Designing a nanobody against a DUF1064 protein

The target, a DUF1064 domain-containing protein from Pseudomonadota: MAGFSRNSVEGKAASGRLALGRLKTGERNKTEQQYEAMLEDMRIAGDVLWYRFEGVKLRLADNTFYTPDFAVMLATGLMEMHEVKGFWQDDARVKIKVAAELYPFRFIAAVPRKKKDGGGWHVEVFE

The starting binder, a 113-residue nanobody: QVQLQESGGGLVQPGGSLRLSCAASGTSISNSVLGWYRQAPGKERELVASIGIEGITKYAESVEGRFTISRDNVKNTLYLQMNSLKPEDTAMYYCRDYYLQSWGQGTQVTVSS

Predicted starting complex, target first:
Amino acid sequence: MAGFSRNSVEGKAASGRLALGRLKTGERNKTEQQYEAMLEDMRIAGDVLWYRFEGVKLRLADNTFYTPDFAVMLATGLMEMHEVKGFWQDDARVKIKVAAELYPFRFIAAVPRKKKDGGGWHVEVFE
Amino acid sequence: QVQLQESGGGLVQPGGSLRLSCAASGTSISNSVLGWYRQAPGKERELVASIGIEGITKYAESVEGRFTISRDNVKNTLYLQMNSLKPEDTAMYYCRDYYLQSWGQGTQVTVSS
């Protein structure tokens, strides 16, 4: 049966609750829900160890904060911050760039691809 | 237009080896999590191996020690080296970029005497 002889069994057992039907204080829009489903697939596959919607809040300056949509821990233990955008605005990119210079995390922006372009996500990495 | 194209499958005797290739076009695989899946007739598609953005690899228990996933960012190609093949490895093999929603047509691997 699935879950025999692997540590990923525990992650698989929890995956359904994390990917779907999870209730949080903050709301997820449809695009974020779709992205979370992809993160859960990556967690089941063992490439993502852990993720949390709005899991961290980063200070950029006095009274200026940035909450990435997802905090994601890769299998190596490296932390990434993922921002999911339905459409791209220039001022949003500024916050990500500032955060990437201030914090030792890897920052990702993901934008949905249209179905005619192959679907899924276009990913931009900020360092 | 983003596409993944699998190749390298074929008929091989038990104990033999094959190397599968997955050529990507329209996107760079260097920023992606990639995987090989397989589907035998009447069964669900299952993950065989994955390689993360940082290069860490993972394998299904049934293939660990026999299969090796790798990628060549210059050729923009993902590979699966399959050694010590068994009849149970017979399946259609697919590569996947986790950031893409679509699957390729796959490449058939048949292990039989």

The site includes a target helix bearing Met38, Asp41, Met42 and Ala45, followed by Asp47 in a loop. Strands contribute Glu80, Arg106, Trp121 and Val123, and a glycine-rich loop carries Arg113 through Gly120. The nanobody's CDR3 meets the helix, Trp121 and the glycines, while CDR2 reaches target Asp47, Thr76 and Arg106. Numbering is sequential along each chain. All structures and outcomes here are computed predictions, and none has been measured.

Does S50G/Y98R improve binding?

Result: No, a regression is predicted. Binder Ser50 in CDR2 hydrogen-bonds to target Asp47, and Tyr98 in CDR3 rests on target Met42 and Ala45. Removing the hydroxyl and putting a charge on that nonpolar patch leaves no reliable pose. Either change could be responsible.

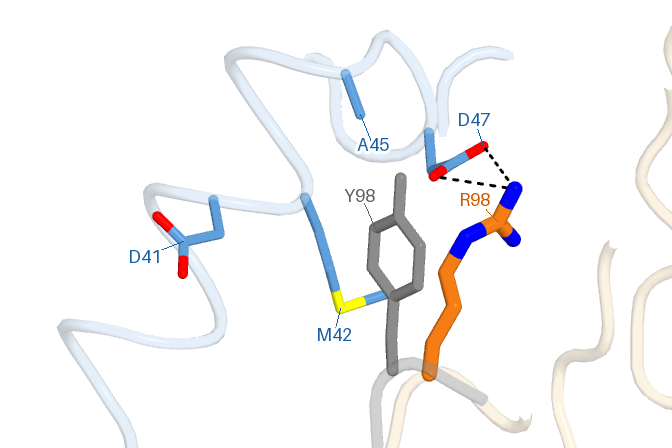
Y98R near target Asp41, Met42, Ala45 and Asp47, with the old side chain gray, the new one orange and target residues blue. The close-ups each come from a single predicted structure, whose polar contacts are dashed; the text follows the consensus of the predictions, so the two can differ.

Is Q101D a poorer binder than the incumbent, the best design so far?

Result: No, it is predicted to be about equivalent. Binder Gln101 in CDR3 lies against target Gly119 and Gly120. Aspartate keeps the first contact and hydrogen-bonds to the Gly120 backbone, apparently an even trade. The starting design stays.

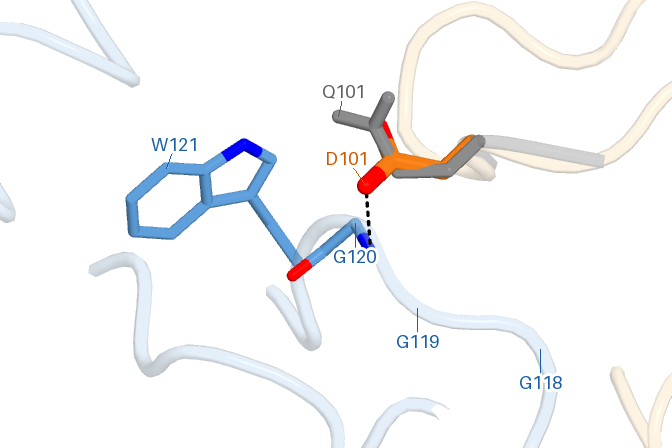
Q101D beside target Gly118, Gly119, Gly120 and Trp121.

Should Y99S be avoided?

Result: Yes, predicted binding drops. Binder Tyr99 in CDR3 covers target Met38, Trp121 and Val123 and pairs backbones with Trp121. Serine could still make that backbone hydrogen bond, yet it yields no convincing complex, suggesting that the ring's packing matters.

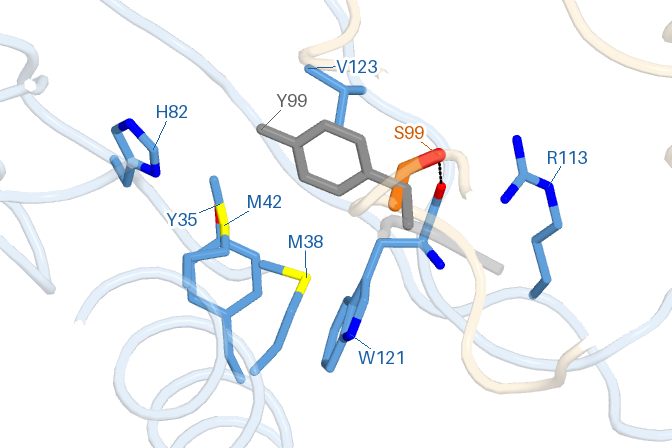
Y99S among target Tyr35, Met38, Met42, Trp121 and Val123.

How does N31L affect complex formation?

Result: It is predicted to make little difference. Binder Asn31 in CDR1 only grazes target Val125, whereas leucine packs against it. However, binder Leu47 leaves target Ala45, and binder Arg96 loses its salt bridge to target Asp41, perhaps cancelling the gain. The mutation is not kept.

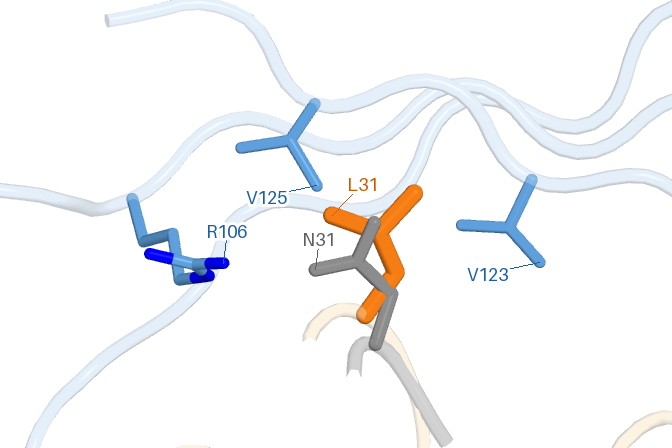
N31L near target Arg106, Val123 and Val125.

Is binding gained or reduced with V33F/Y99K?

Result: Reduced, in the prediction. Binder Val33 in CDR1 sits against target Met42 and Asp47, where phenylalanine may be too bulky, while lysine brings a charge to the nonpolar surface under binder Tyr99. The mutant cannot be placed confidently, and the two effects cannot be separated.

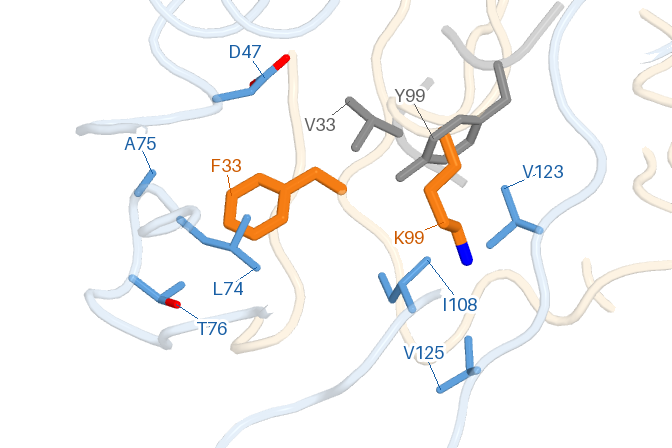
V33F/Y99K with target Asp47, Leu74, Ile108 and Val123.

Is Y99E an improvement?

Result: No, it is a computed regression. The tyrosine's contacts with target Met38, Trp121 and Val123 give way to an uncertain pose. Like serine and lysine, glutamate probably offers too little flat, nonpolar surface.

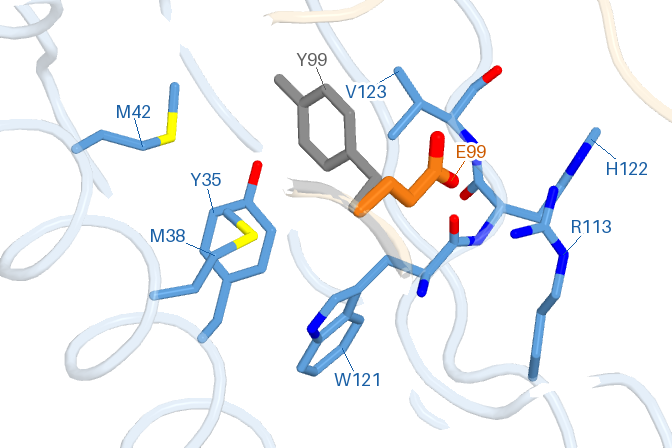
Y99E laid onto the earlier design's pose, near target Met38, Trp121 and Val123.

Is Y98F/Q101D a poorer binder than the incumbent?

Result: No, it is predicted to bind better and becomes the incumbent. Binder Phe98 keeps target Met42 and Ala45 and adds Asp41. Binder Asp101 hydrogen-bonds to the backbone of target Gly118 and Gly120. Since Q101D alone is neutral, dropping the tyrosine hydroxyl seems to help, by itself or together with the aspartate.

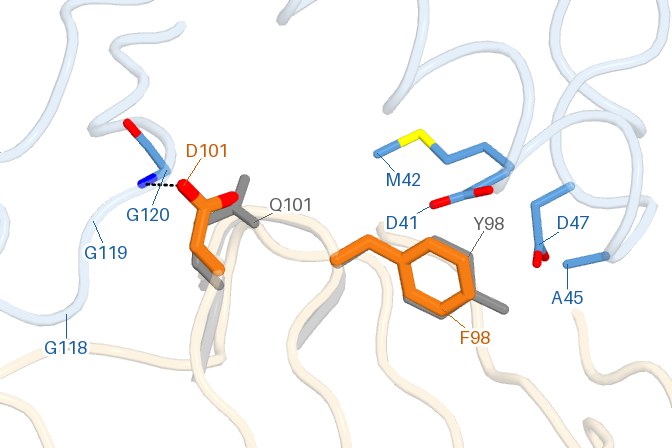
Y98F/Q101D with target Asp41, Met42, Ala45 and Gly118 to Gly120.

Should D101I/S102D be avoided?

Result: Yes, predicted binding drops sharply. Binder Asp101 bonds to the target's glycine loop, and neighbouring Ser102 brushes target Gly118. No dependable pose remains after mutation. Branched, nonpolar isoleucine may suit exposed backbone poorly, though the new aspartate could also contribute.

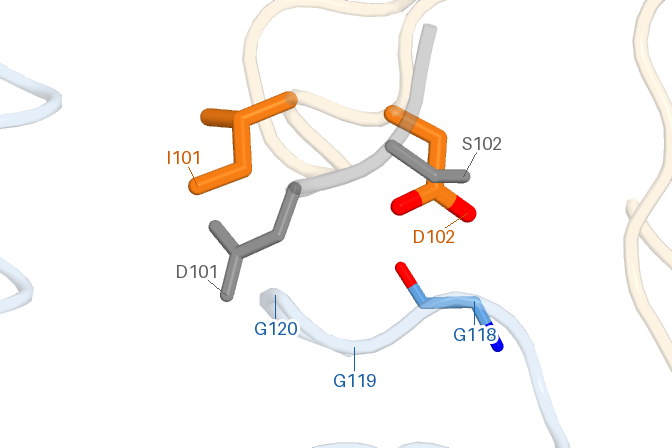
D101I/S102D laid onto the earlier design's pose, beside target Gly118 to Gly120.

What does L100M do to complex formation?

Result: Complex formation is predicted to be disfavoured. Binder Leu100 in CDR3 leans on target Arg113, and with methionine the placement becomes uncertain. The contacts do not explain why so mild a substitution hurts.

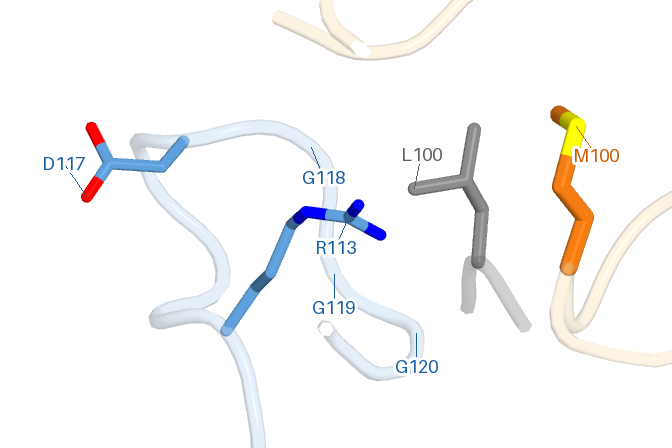
L100M near target Arg113 and Asp117 to Gly120.

Is binding gained or reduced with F98I/Y99F?

Result: Predicted binding is reduced. Binder Ile98 no longer reaches target Ala45, and binder Phe99 keeps its packing but loses the backbone bond to target Trp121. The nanobody shifts, gaining contacts at target Ile44 and Ala45 while CDR2 loses links to Asp47, Thr76 and Arg106. One or both replaced residues may help set the binding angle.

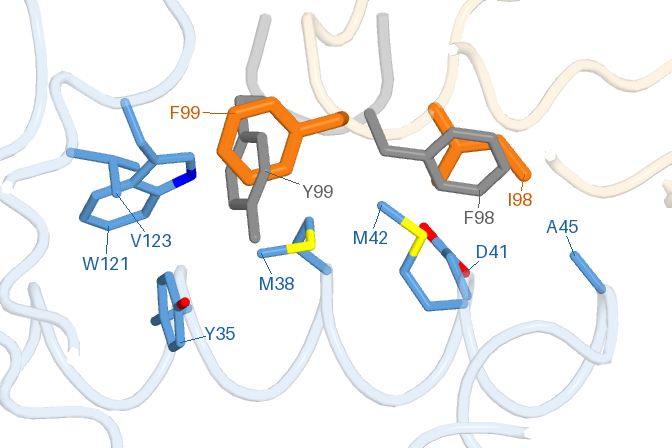
F98I/Y99F with target Met38, Asp41, Met42, Ala45 and Trp121.

Does I53R improve binding?

Result: Yes, a large improvement is predicted, and this mutant becomes the incumbent. Binder Ile53 in CDR2 hardly reaches target Arg106, whereas arginine forms a salt bridge with target Glu80. That pairing apparently outweighs both the nearby positive charge of Arg106 and the loss of binder Tyr99's packing on target Trp121. Binder Ser50 also moves its hydrogen bond from target Asp47 to the Ala45 backbone.

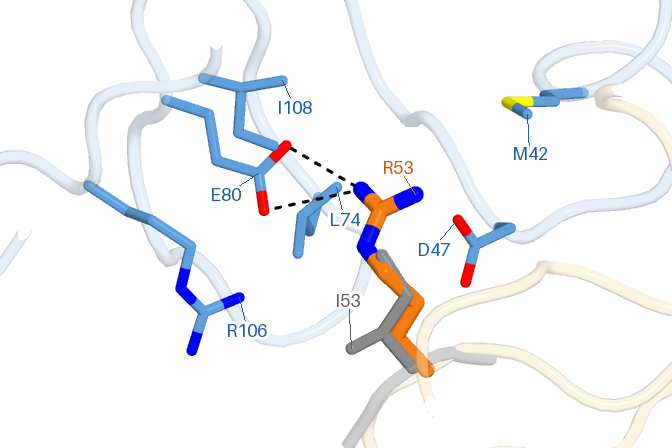
I53R among target Asp47, Leu74, Glu80 and Arg106.

Is F98I/S102E a poorer binder than the incumbent?

Result: Yes, it is predicted to be poorer. Binder Phe98 spans target Asp41, Met42 and Ala45, but isoleucine touches only Met42. Binder Glu102 trades a backbone bond with target Gly118 for a salt bridge to target Arg113, which loses its hydrogen bond to binder Thr27. The new charge pair seems insufficient compensation.

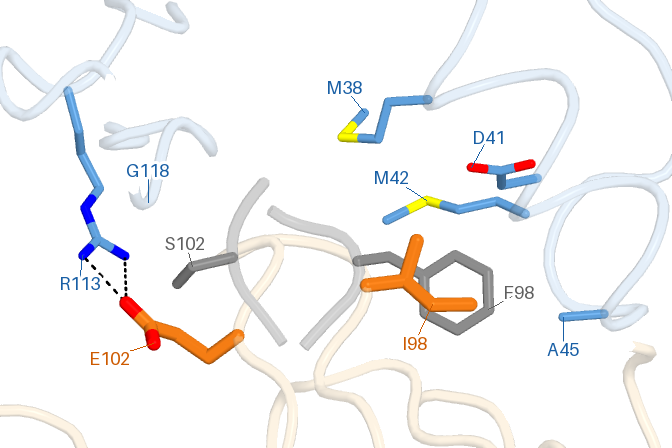
F98I/S102E with target Asp41, Met42, Ala45, Arg113 and Gly118.

Should Y99W/D101E be avoided?

Result: No, it boosts predicted binding, and both mutations are carried forward. Binder Trp99 retains the tyrosine's contacts, and its larger ring also reaches target Tyr35. Binder Glu101 pairs backbones with target Gly119 as well as Gly118, giving up the Gly120 bond, and binder Arg53 gains a backbone hydrogen bond to target Asp47. Fuller coverage of the nonpolar patch is a plausible cause, but neither mutation is tested alone.

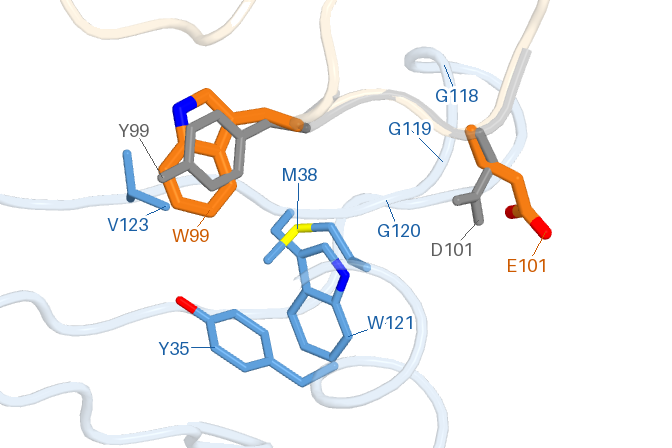
Y99W/D101E with target Tyr35, Met38, Gly118 to Trp121, and Val123.

How does K58F/L100P affect complex formation?

Result: It is predicted to be strongly disfavoured. Binder Lys58 in CDR2 hydrogen-bonds to the backbone of target Ile44, which a phenylalanine side chain cannot do. Proline replaces the leucine on target Arg113 and may distort CDR3 between two residues that pair backbones with the target. No credible pose emerges.

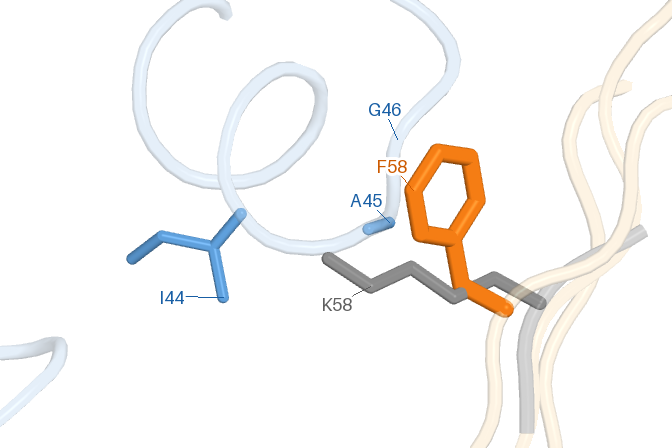
K58F beside target Ile44, Ala45 and Gly46.

Is binding gained or reduced with V33Y/K58L?

Result: Greatly reduced, as modelled. Binder Tyr33 reaches target Leu74 and hydrogen-bonds to Glu80, but binder Arg53 loses its salt bridge and backbone bond to target Asp47. Binder Leu58 touches target Gly46 instead of bonding to Ile44. The tyrosine may crowd the arginine, though losing the lysine could matter too.

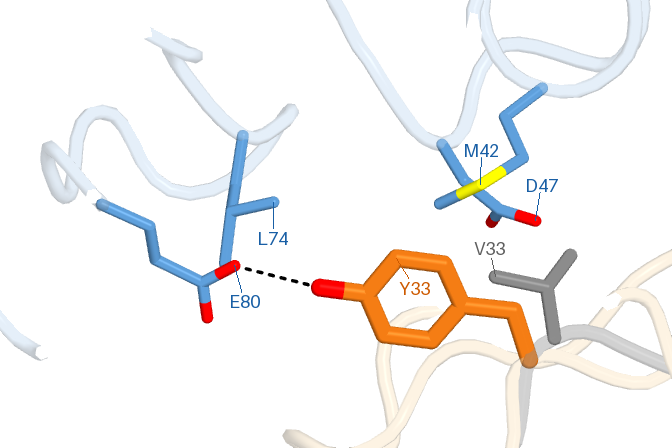
V33Y among target Met42, Asp47, Leu74 and Glu80.

Is R53L/E101Q an improvement?

Result: No, a large regression is predicted. Leucine cannot replace binder Arg53's salt bridges to target Asp47 and Glu80, and the mutant has no trustworthy pose. The arginine is the likelier loss, since glutamine and aspartate perform alike at binder position 101 in the starting design.

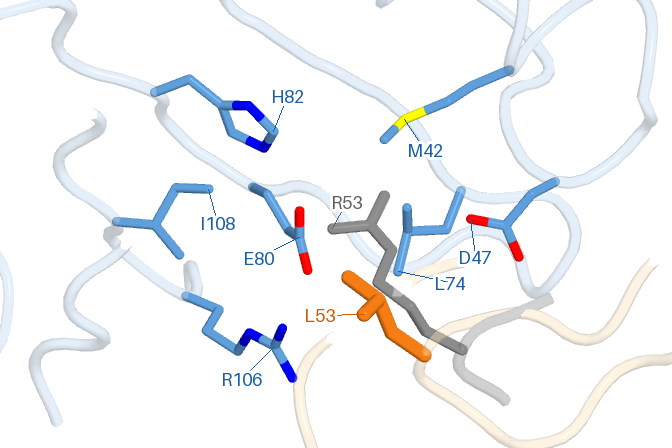
R53L among target Asp47, Leu74, Glu80 and Arg106.

Is I56A/L100A a poorer binder than the incumbent?

Result: Yes, it is expected to be much poorer. Binder Ile56 in CDR2 rests on target Ala75 and Thr76, while alanine makes no lasting contact. Binder Ala100 only skims target Arg113, and binder Glu101 slides from target Gly118 and Gly119 toward Trp121. Alanine is probably too short at one or both positions.

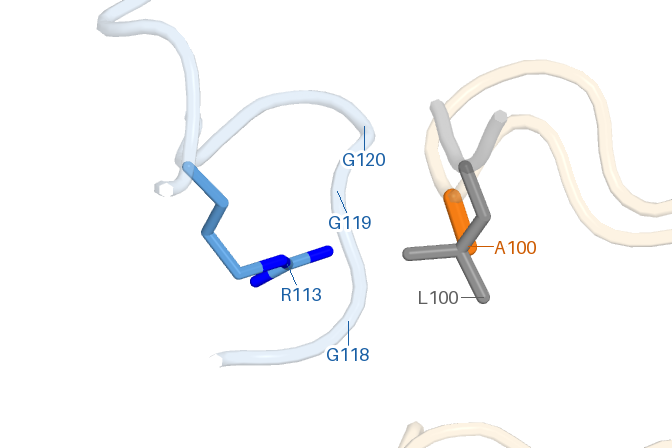
L100A near target Arg113 and Gly118 to Gly120.

Should W99R/E101T be avoided?

Result: Yes, computed binding falls steeply. Binder Arg99 keeps the backbone bond to target Trp121 but loses the packing on Tyr35, Met38, Met42 and Val123, and puts a positive charge near target Arg113. Binder Thr101 still bonds to the glycine loop, so suspicion falls mainly on position 99.

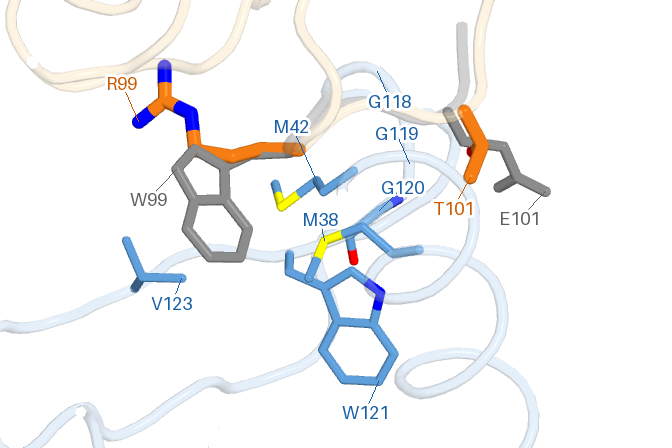
W99R/E101T with target Met38, Met42, Gly118 to Trp121, and Val123.

What does F98I/L100I do to complex formation?

Result: Complex formation is predicted to be heavily disfavoured. Binder Ile98 loses target Ala45. Binder Ile100 still meets target Arg113, but binder Glu101 loses its Gly118 bond and Gly119 packing on the target loop and approaches the like-charged target Asp41. Side chains that branch close to the backbone may reshape CDR3.

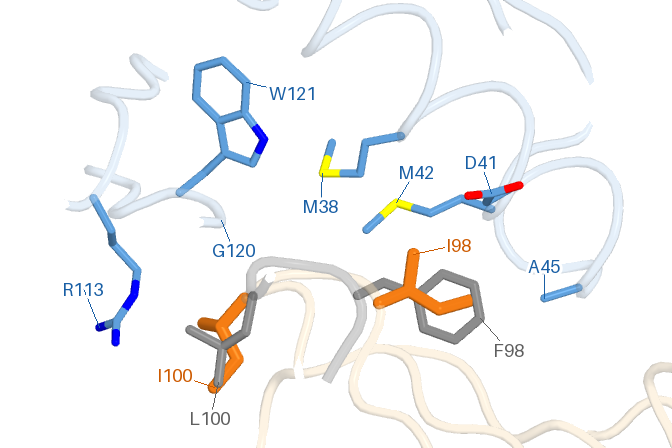
F98I/L100I with target Asp41, Met42, Ala45, Arg113 and Gly120.

The best design overall carries I53R/Y98F/Y99W/Q101E and is predicted to bind far better than the start, with a confidently modelled interface.

Its sequence: QVQLQESGGGLVQPGGSLRLSCAASGTSISNSVLGWYRQAPGKERELVASIGREGITKYAESVEGRFTISRDNVKNTLYLQMNSLKPEDTAMYYCRDFWLESWGQGTQVTVSS

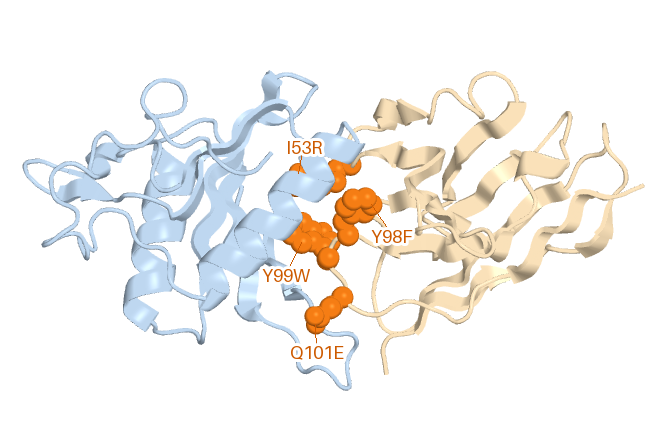
The final complex, with the target pale blue, the binder pale orange and side chains that differ from the start as orange spheres.

The predictions favour a binder with arginine at position 53, facing target Asp47 and Glu80, which is the clearest gain from a single mutation. They also favour two aromatic residues in CDR3: phenylalanine at 98 along the target helix, and tryptophan at 99 over target Tyr35, Met38, Met42 and Val123. Leucine at 100 rests on target Arg113, while glutamate at 101 and serine at 102 pair backbones with the glycine loop. Position 101 also tolerates aspartate or, in the starting design, glutamine. Binder Val33, Ser50, Ile56 and Lys58 look worth keeping, though each is changed only alongside another mutation.

The predictions argue against small or charged residues at 99 and against replacing Leu100. On the weaker evidence of paired mutations, they also disfavour isoleucine at 98 and bulky rings at 33. An added contact tends not to help when it costs the backbone pairing or salt bridges already in place.